Engineer: What is the target, and where does the binder sit?

Analyst: It is a Knr4/Smi1-like domain-containing protein, or possibly one domain of it. The site spans strands, loops and helices, mixing acidic side chains with tyrosines and some basic residues.

Engineer: The target sequence is: MAKTFRTLYGSGLSGRTNFTDAVVEGECVNDYRALMNDFARETMRIGAAWPLVGVRGLKDREIHAIEEALRLRLPAAYRAFLQTMGRSAGALFGDVTMTFDGPGPLLALQHDARDYAAGLGSPPRLKPEAFVFSDYGGSQFSFFLCDRREADPEIFDYEAGNIDPPQPAGRFTDTIRYHLKEYPHRRKPFLWW

The starting design, a 63-residue helical minibinder, is: MSRYERFRRKAREFLRRIYEYSDDPELRELALRALRAGDSGEFERRRRRFFRAFFRSRRRRMR

Co-folded model of the target and the binder:
């Protein structure tokens, strides 16, 4: 398990699957369950979540309810995230909303991200196929496009009230790696020392 | 509490946590400047400046 995490970060996993490794599609799909399990272990190892109680996933029926309500299929990497860490990841994400205690709050986010603009004077410009997976203080969001059918989707940052197009921001798994990398370097509040 | 006031409170709370936890001095300074603007229209301008820097920094760090 620890070896799997290093393999997925290092050269052992085929991160260069574009050109010559296209024939391993099935392996790439299976990697996301293992990858998210490794991310969960790392979350506990770095102290962001207590063992056994800090990292929790959504049940498969809850994920199915989300897909049914929105009439879409979630990307494999995001599905694996929800199954492993989608309910709770301890302090890993800080005040960034990335986890949801059931399908209701996540479905509400899809509505709220589109209905936000009243406070800023401009409606959000989110396509119907955009799935919002993260909320930054209520006015900023990250999303991916479900109609692209990418297993590890490209993500975009959206600012309500900004006329500029949403900015591409890497892949969904990169944002989890970002939080894992940054968590140990966050300043510790004085009261924790 | 109105929806707008709720969103503004959430934004301030996010900015405060960045000021507490970020190791990036530019982000901390921009967060502090936004917090100091109070409930004025300047808050919205400073909040937007902060988030532009925040997402730019994240994109660089994600590669």
């Amino acid at each position: 398990m620890a070896k799997t995490f290093r393999t997925l970060y290092g050269s052992g996993l085929s991160g260069r699957t574009n050109f010559t490794d296209a024939v391993v599609e099935g392996e790439c799909v299976n990697d996301y369950r293992a990858l998210m399990n490794d991310f969960a272990r790392e979350t506990m190892r770095i102290g962001a979540a207590w063992p056994l109680v800090g990292v929790r996933g959504l049940k498969d029926r809850e994920i199915h309810a989300i897909e049914e309500a929105l009439r879409l299929r979630l990307p494999a990497a995001y599905r694996a995230f929800l199954q492993t860490m989608g309910r709770s990841a301890g302090a890993l994400f800080g005040d960034v909303t990335m986890t949801f205690d059931g399908p209701g709050p996540l479905l509400a986010l899809q509505h709220d991200a589109r209905d936000y603009a009243a406070g800023l004077g401009s409606p959000p410009r989110l396509k119907p196929e955009a799935f919002v997976f993260s909320d930054y203080g209520g006015s900023q969001f990250s999303f991916f496009l479900c109609d692209r059918r990418e297993a590890d989707p490209e993500i975009f940052d959206y600012e309500a009230g900004n006329i500029d197009p949403p900015q591409p921001a890497g892949r969904f798994t990169d944002t989890i790696r970002y939080h894992l990398k940054e968590y140990p370097h966050r300043r510790k509040p004085f009261l924790w020392w | 509490m109105s929806r707008y006031e709720r969103f503004r409170r959430k934004a301030r709370e996010f900015l405060r946590r960045i000021y507490e936890y970020s190791d990036d001095p530019e982000l901390r300074e921009l967060a502090l400047r936004a917090l100091r603007a109070g409930d004025s229209g300047e808050f919205e301008r400073r909040r937007r400046r902060f988030f532009r820097a925040f997402f730019r920094s994240r994109r660089r760090r994600m590669r």

Analyst: All structures and binding effects here are computed, not measured. The binder's first helix runs past the target's Asp115, Asp135 and Asp95, while its third lies along Tyr136, Asp157 and Tyr178.

Engineer: What happens if the binder changes phenylalanine 14 to serine and glutamate 20 to tryptophan?

Analyst: The pair is predicted to be severely damaging, so the starting design remains the current lead. Phe14 rests against the target's Asp95, Tyr136 and Gly137, whereas Glu20 only grazes Arg187. The variant has no reliable pose. Losing the ring is a plausible cause, though tryptophan may contribute.

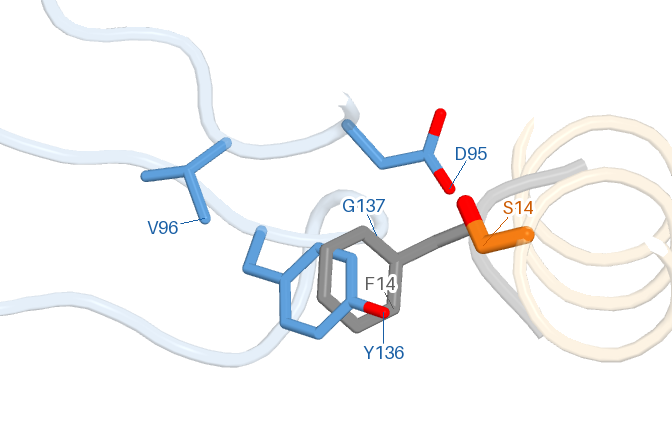
Phenylalanine 14 to serine near Asp95, Tyr136 and Gly137, with the old side chain gray, the new one orange and target residues blue. Dashes in these pictures mark polar contacts in a single prediction; the text follows the consensus of the predictions, so the two can differ.

Engineer: And arginine 17 to tyrosine with arginine 61 to lysine?

Analyst: These are computed to be unfavorable and are dropped. In the first helix, Arg17 forms a salt bridge with the target's Asp95. In the third, Arg61 forms one with Glu182, lies against Tyr178 and hydrogen-bonds through its backbone to Lys181. The variant's placement is uncertain, and either mutation could be responsible.

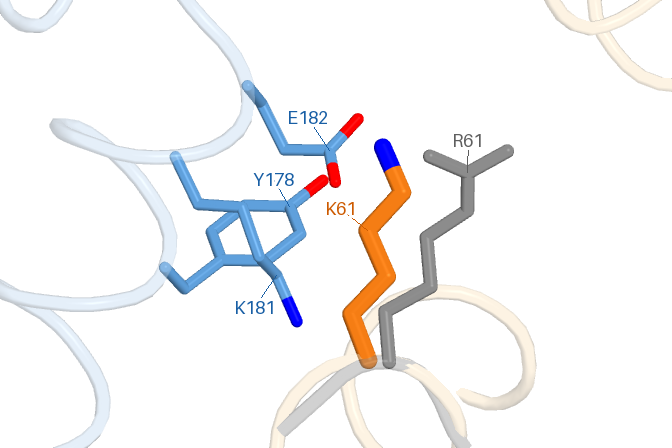
Arginine 61 to lysine, overlaid on the earlier pose near Tyr178, Lys181 and Glu182.

Engineer: How about phenylalanine 54 to tyrosine and arginine 59 to histidine?

Analyst: This variant is predicted to be advantageous and becomes the current lead. Tyr54 keeps the ring contact with the target's Tyr136. His59 makes no stable contact, giving up arginine's salt bridge to Asp157 and packing against Gln167 and Ala169. The contacts do not explain the gain.

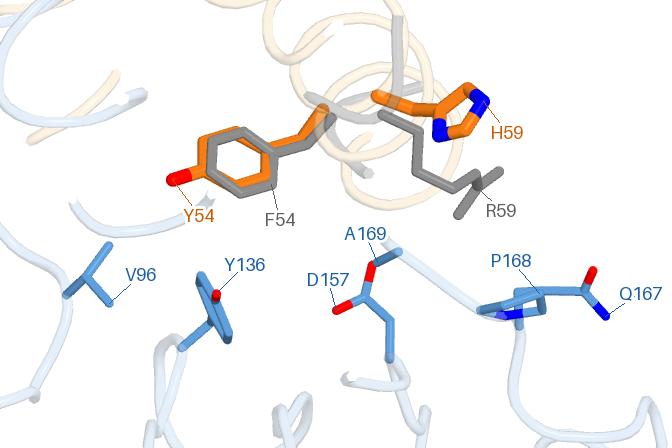
Phenylalanine 54 to tyrosine and arginine 59 to histidine near Tyr136, Asp157, Gln167 and Ala169.

Engineer: What about arginine 58 to lysine?

Analyst: The mutation is computed to be favorable and is carried forward. Both side chains hydrogen-bond to the target's Tyr136, pair with Asp157 and rest on Tyr178, while the binder's Phe51 loses contact with Tyr136. Lysine's smaller charged tip may fit better, but the contacts show no clear reason.

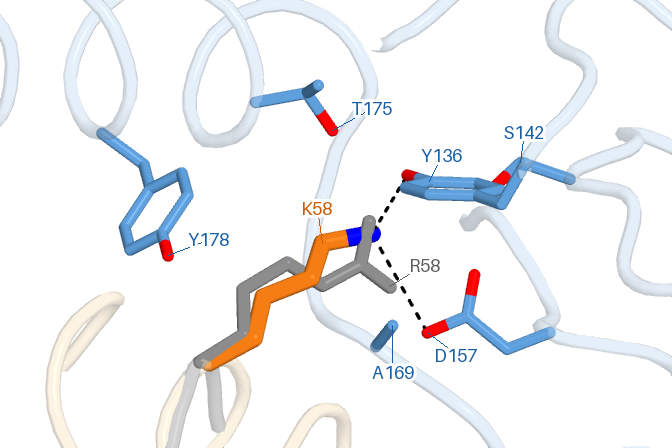
Arginine 58 to lysine among Tyr136, Asp157 and Tyr178.

Engineer: Suppose we change phenylalanine 14 to isoleucine and arginine 28 to glutamate?

Analyst: Together they are predicted to be very damaging, and neither is kept. Arg28, in the second helix, touches the target's like-charged Arg187, so glutamate looks complementary, yet no dependable pose emerges. As with serine, position 14 may miss its flat ring, although neither variant isolates that mutation.

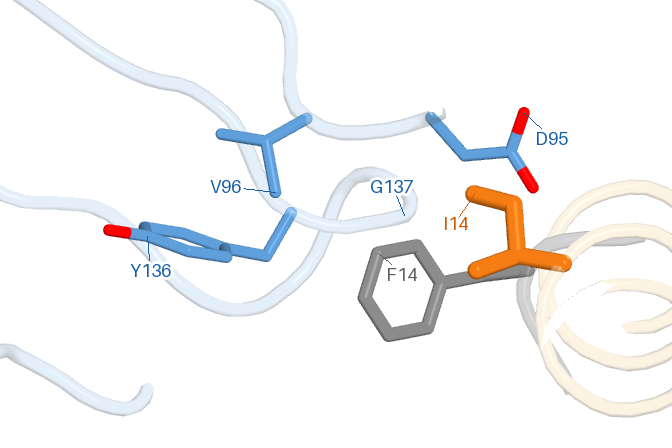
Phenylalanine 14 to isoleucine beside Asp95, Tyr136 and Gly137.

Engineer: What comes of arginine 3 to lysine and phenylalanine 7 to arginine?

Analyst: A favorable result is computed, making this the current lead. Lys3 preserves the salt bridge to the target's Asp115. Arg7 gives up phenylalanine's contact with Ser139 but still lies against Tyr116, and it adds a salt bridge to Asp115 and a hydrogen bond to Asp112's backbone. A long cation plausibly suits this acidic, aromatic patch, even though the binder's Arg47 and Arg48 lose their salt bridges to Glu159.

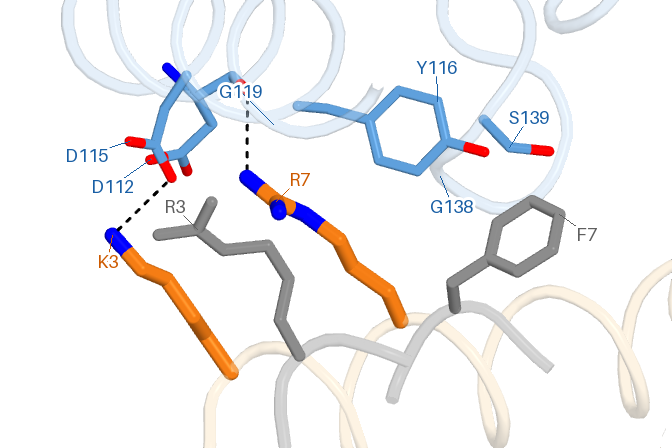
Arginine 3 to lysine and phenylalanine 7 to arginine near Asp112, Asp115 and Tyr116.

Engineer: And arginine 61 to proline?

Analyst: It is predicted to be highly damaging and is discarded. Arginine's contacts with the target's Tyr178, Lys181 and Glu182 vanish, and the binder's Lys58 loses its salt bridge to Asp157. Proline has no charge and no backbone hydrogen to donate, so it probably disturbs the helix end as well.

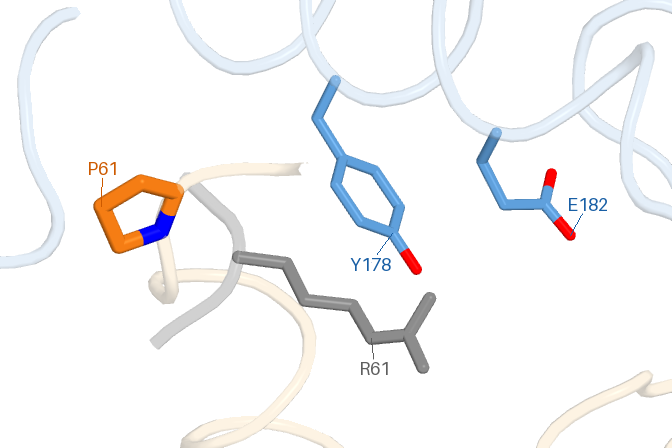
Arginine 61 to proline beside Tyr178 and Glu182.

Engineer: How do glutamate 20 to arginine and histidine 59 to arginine fare?

Analyst: They are predicted to be tolerated, with no real gain, so the current lead stands. Arg20 makes a backbone hydrogen bond to the target's Arg187. His59, which by now hydrogen-bonds to Asp157, gives way to an arginine bridging Asp157 and Glu159. However, the binder's Lys58 loses its hydrogen bond to Tyr136, perhaps offsetting those additions.

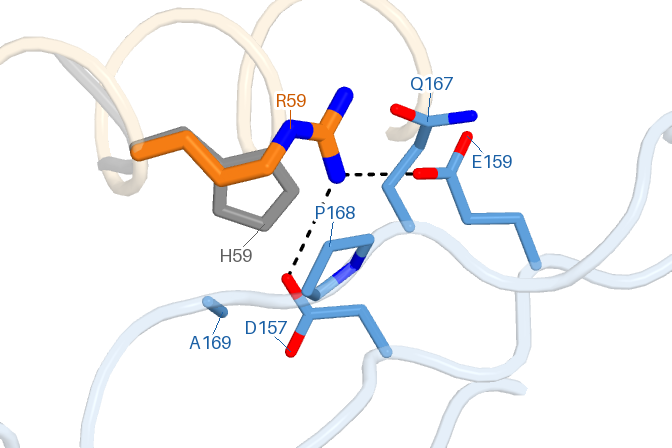
Histidine 59 to arginine near Asp157, Glu159, Gln167 and Ala169.

Engineer: What does glutamate 20 to glutamine do?

Analyst: Its computed effect is neutral, and it is not adopted. Either residue only brushes the target's Arg187, suggesting that this charge matters little.

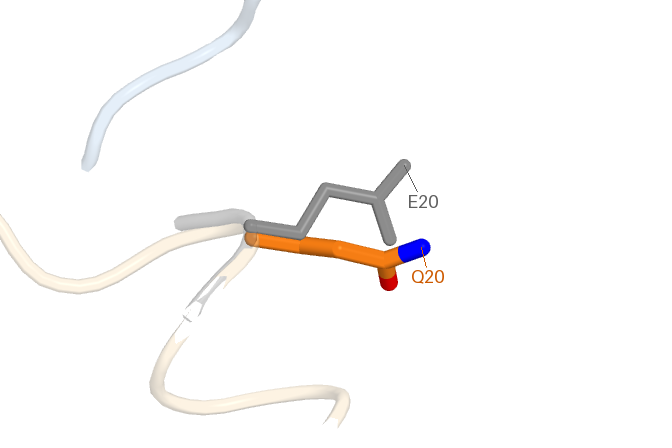
Glutamate 20 to glutamine, with no target residue close enough to draw.

Engineer: And isoleucine 18 to valine with phenylalanine 51 to glycine?

Analyst: The combination is predicted to be advantageous and becomes the current lead. Val18 settles against the target's Asp95, which isoleucine scarcely reaches. Gly51 trades ring packing on Tyr136 and Gln140 for a backbone hydrogen bond to Gln140. The binder's His59 gains a hydrogen bond to Gln167, while Arg7 loses its salt bridge to Asp115. Smaller side chains may allow a closer fit, but the credit cannot be divided.

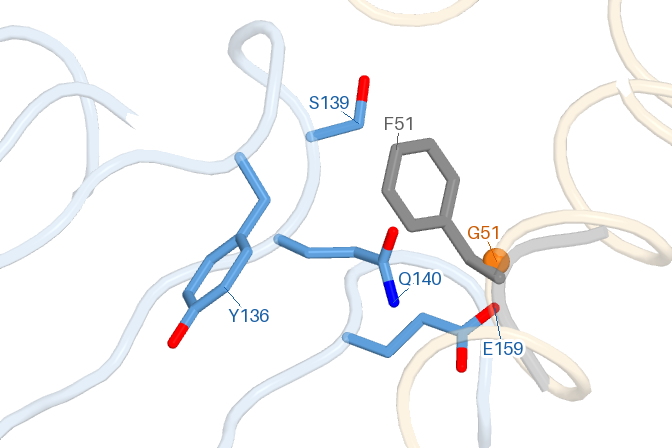
Phenylalanine 51 to glycine near Tyr136, Ser139 and Gln140.

Engineer: What about arginine 7 to phenylalanine and phenylalanine 55 to leucine?

Analyst: This pair is computed to be unfavorable and is set aside. Phe7 retains contact with the target's Tyr116, but its ring cannot replace arginine's hydrogen bond to the backbone of Gly138. Leu55 still touches Gln140 and Asp157 but loses Tyr136. Either loss could account for the decline.

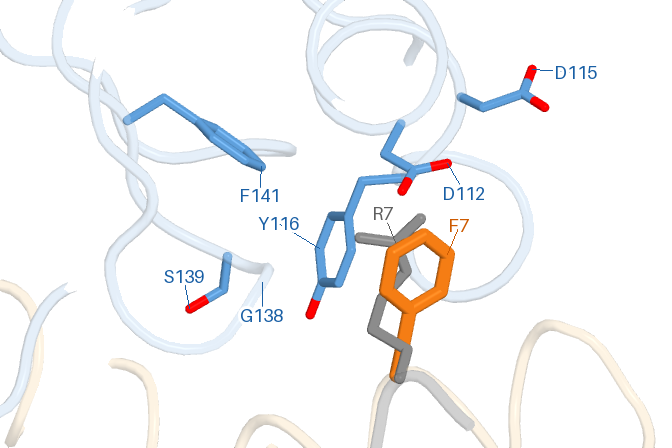
Arginine 7 to phenylalanine near Asp115, Tyr116 and Gly138.

Engineer: And glutamate 20 to leucine?

Analyst: Leucine is predicted to be tolerated, leaving the current lead unchanged. Glu20 at this point has a backbone hydrogen bond to the target's Arg187, which leucine merely skims, so that bond seems dispensable.

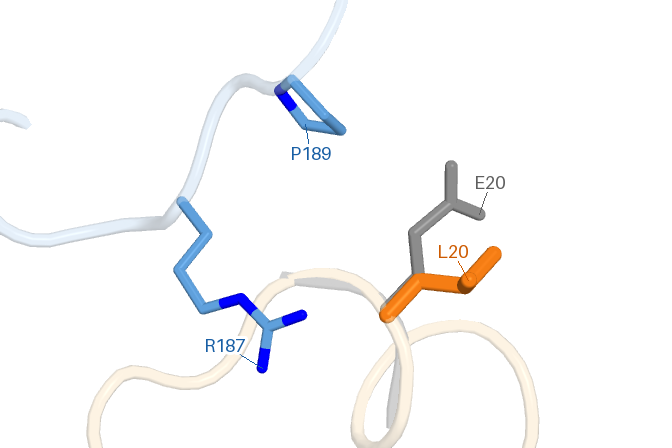
Glutamate 20 to leucine near Arg187 and Pro189.

Engineer: How does arginine 17 to histidine compare?

Analyst: It is computed to make little difference and is not retained. A hydrogen bond to the backbone of the target's Gly94 gives way to packing on Gly94 and Asp95. The binder's Phe14 picks up Val96 while Val18 loses Asp95, so the exchanges may balance.

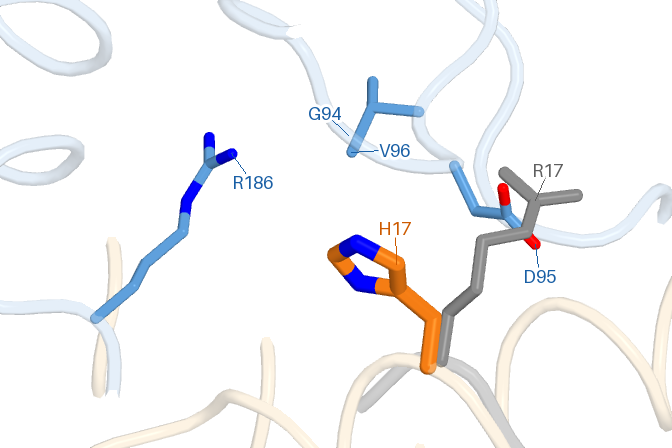
Arginine 17 to histidine beside Gly94, Asp95 and Val96.

Engineer: What about lysine 3 to arginine and arginine 63 to glutamine?

Analyst: Both together are predicted to be tolerated, and the current lead stays. Either cation at position 3 pairs with the target's Asp115. The terminal Arg63 hardly reaches Lys181, so little seems lost when glutamine makes no lasting contact.

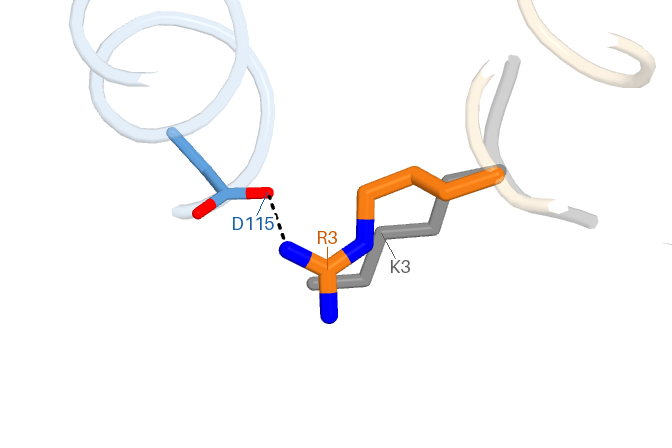
Lysine 3 to arginine beside Asp115.

Engineer: And lysine 3 to asparagine with arginine 61 to glutamate?

Analyst: The computed outcome is strongly unfavorable, so both are dropped. Asn3 replaces the salt bridge to the target's Asp115 with hydrogen bonds to Asp115 and Asp112's backbone. Glu61 stays against Tyr178 but switches its salt bridge from Glu182 to Lys181. Removing two positive charges and adding a negative one probably suits this largely acidic site poorly, despite the new contacts.

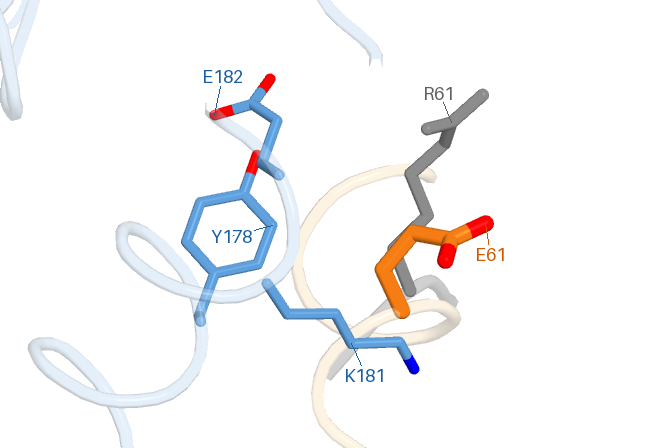
Arginine 61 to glutamate near Tyr178, Lys181 and Glu182.

Engineer: What follows from lysine 10 to tryptophan and tyrosine 54 to asparagine?

Analyst: This variant is predicted to be severely damaging and is rejected. Lys10 pairs with the target's Asp135 and lies over Gly137, while Tyr54 rests on Tyr136. Without them, the binder cannot be placed reliably. Tryptophan lacks the charge and asparagine the ring, and either could matter.

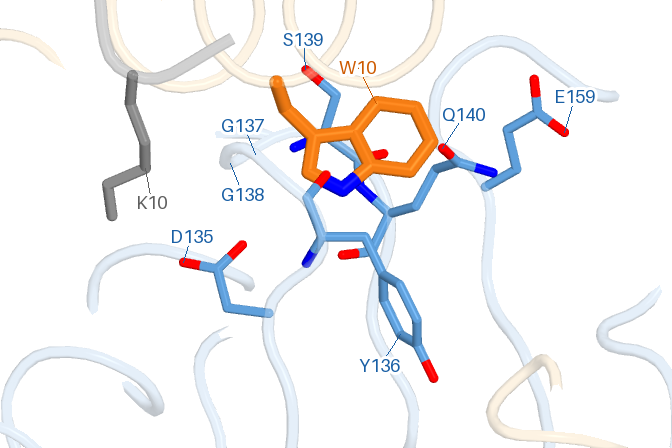
Lysine 10 to tryptophan, overlaid on the earlier pose near Asp135, Tyr136 and Gly137.

Engineer: And lysine 10 to glutamine with lysine 58 to glutamate?

Analyst: These are computed to be very unfavorable, and the current lead holds. No trustworthy pose results. Glutamine cannot form the salt bridge to the target's Asp135, and glutamate would presumably repel Asp157, the partner of the binder's Lys58.

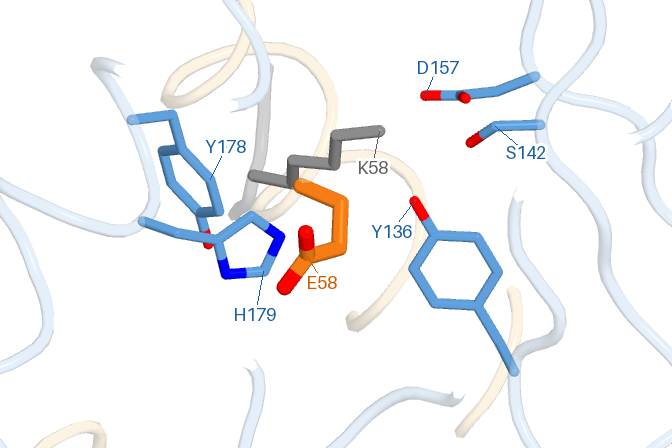
Lysine 58 to glutamate, overlaid on the earlier pose near Tyr136, Asp157 and Tyr178.

Engineer: How about lysine 10 to alanine and glutamate 44 to aspartate?

Analyst: The pair is predicted to be highly damaging and is not kept. Neither new residue holds a target contact, and the binder shifts, losing its first-helix contacts with Asp115 and Tyr116 and Ala11's backbone hydrogen bond to Gly137. Glu44 only grazes the target's Tyr116, so losing Lys10 is the likelier cause. That fits all its replacements, though each comes with another mutation.

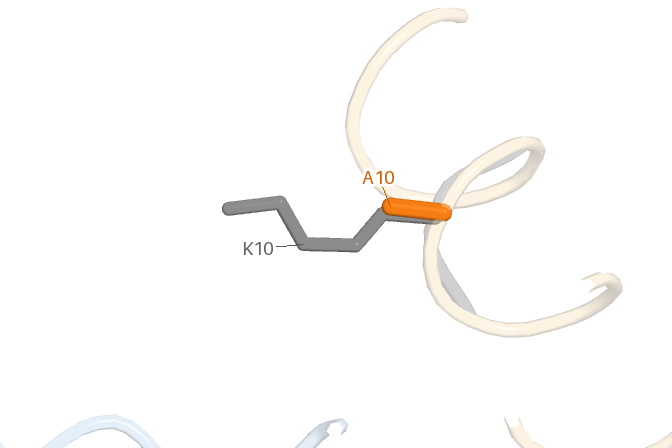
Lysine 10 to alanine, with the old binder overlaid on the new pose and no target residue close enough to draw.

Engineer: Which design is best overall?

Analyst: The one carrying Lys3, Arg7, Val18, Gly51, Tyr54, Lys58 and His59. It is predicted to bind far better than the starting design, with a confidently modelled interface.

Its sequence is: MSKYERRRRKAREFLRRVYEYSDDPELRELALRALRAGDSGEFERRRRRFGRAYFRSKHRRMR

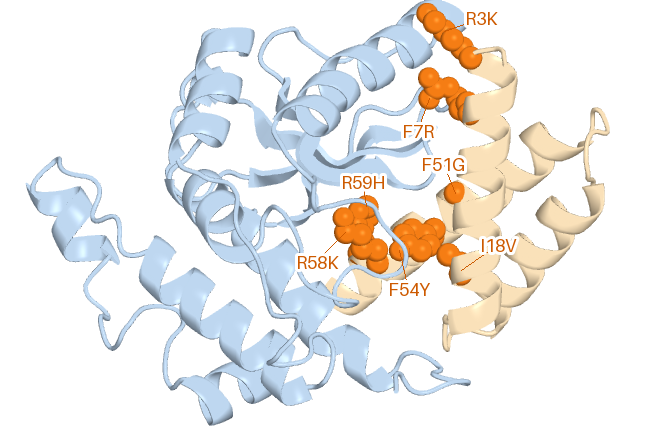
The final complex, with the target pale blue, the binder pale orange and side chains that differ from the start as orange spheres.

Engineer: So what does this target want from a binder?

Analyst: The predictions favor well-placed positive charges: lysine or arginine at binder position 3 for the target's Asp115, Lys10 for Asp135, lysine over arginine at 58 for Asp157, and Arg61 for Glu182. Arg7 appears useful for combining packing on Tyr116 with hydrogen bonding. They also favor aromatic rings at 14, 54 and 55 around the target's Tyr136, and the smaller Val18 and Gly51 together, though much of this evidence comes from paired mutations.

Binder positions 17 and 59 appear to accept histidine or arginine, and 20 accepts glutamine or leucine. The predictions argue against removing Lys10 or Phe14, placing glutamate at 58 or 61, or putting proline at 61. Extra salt bridges alone do not guarantee a predicted gain.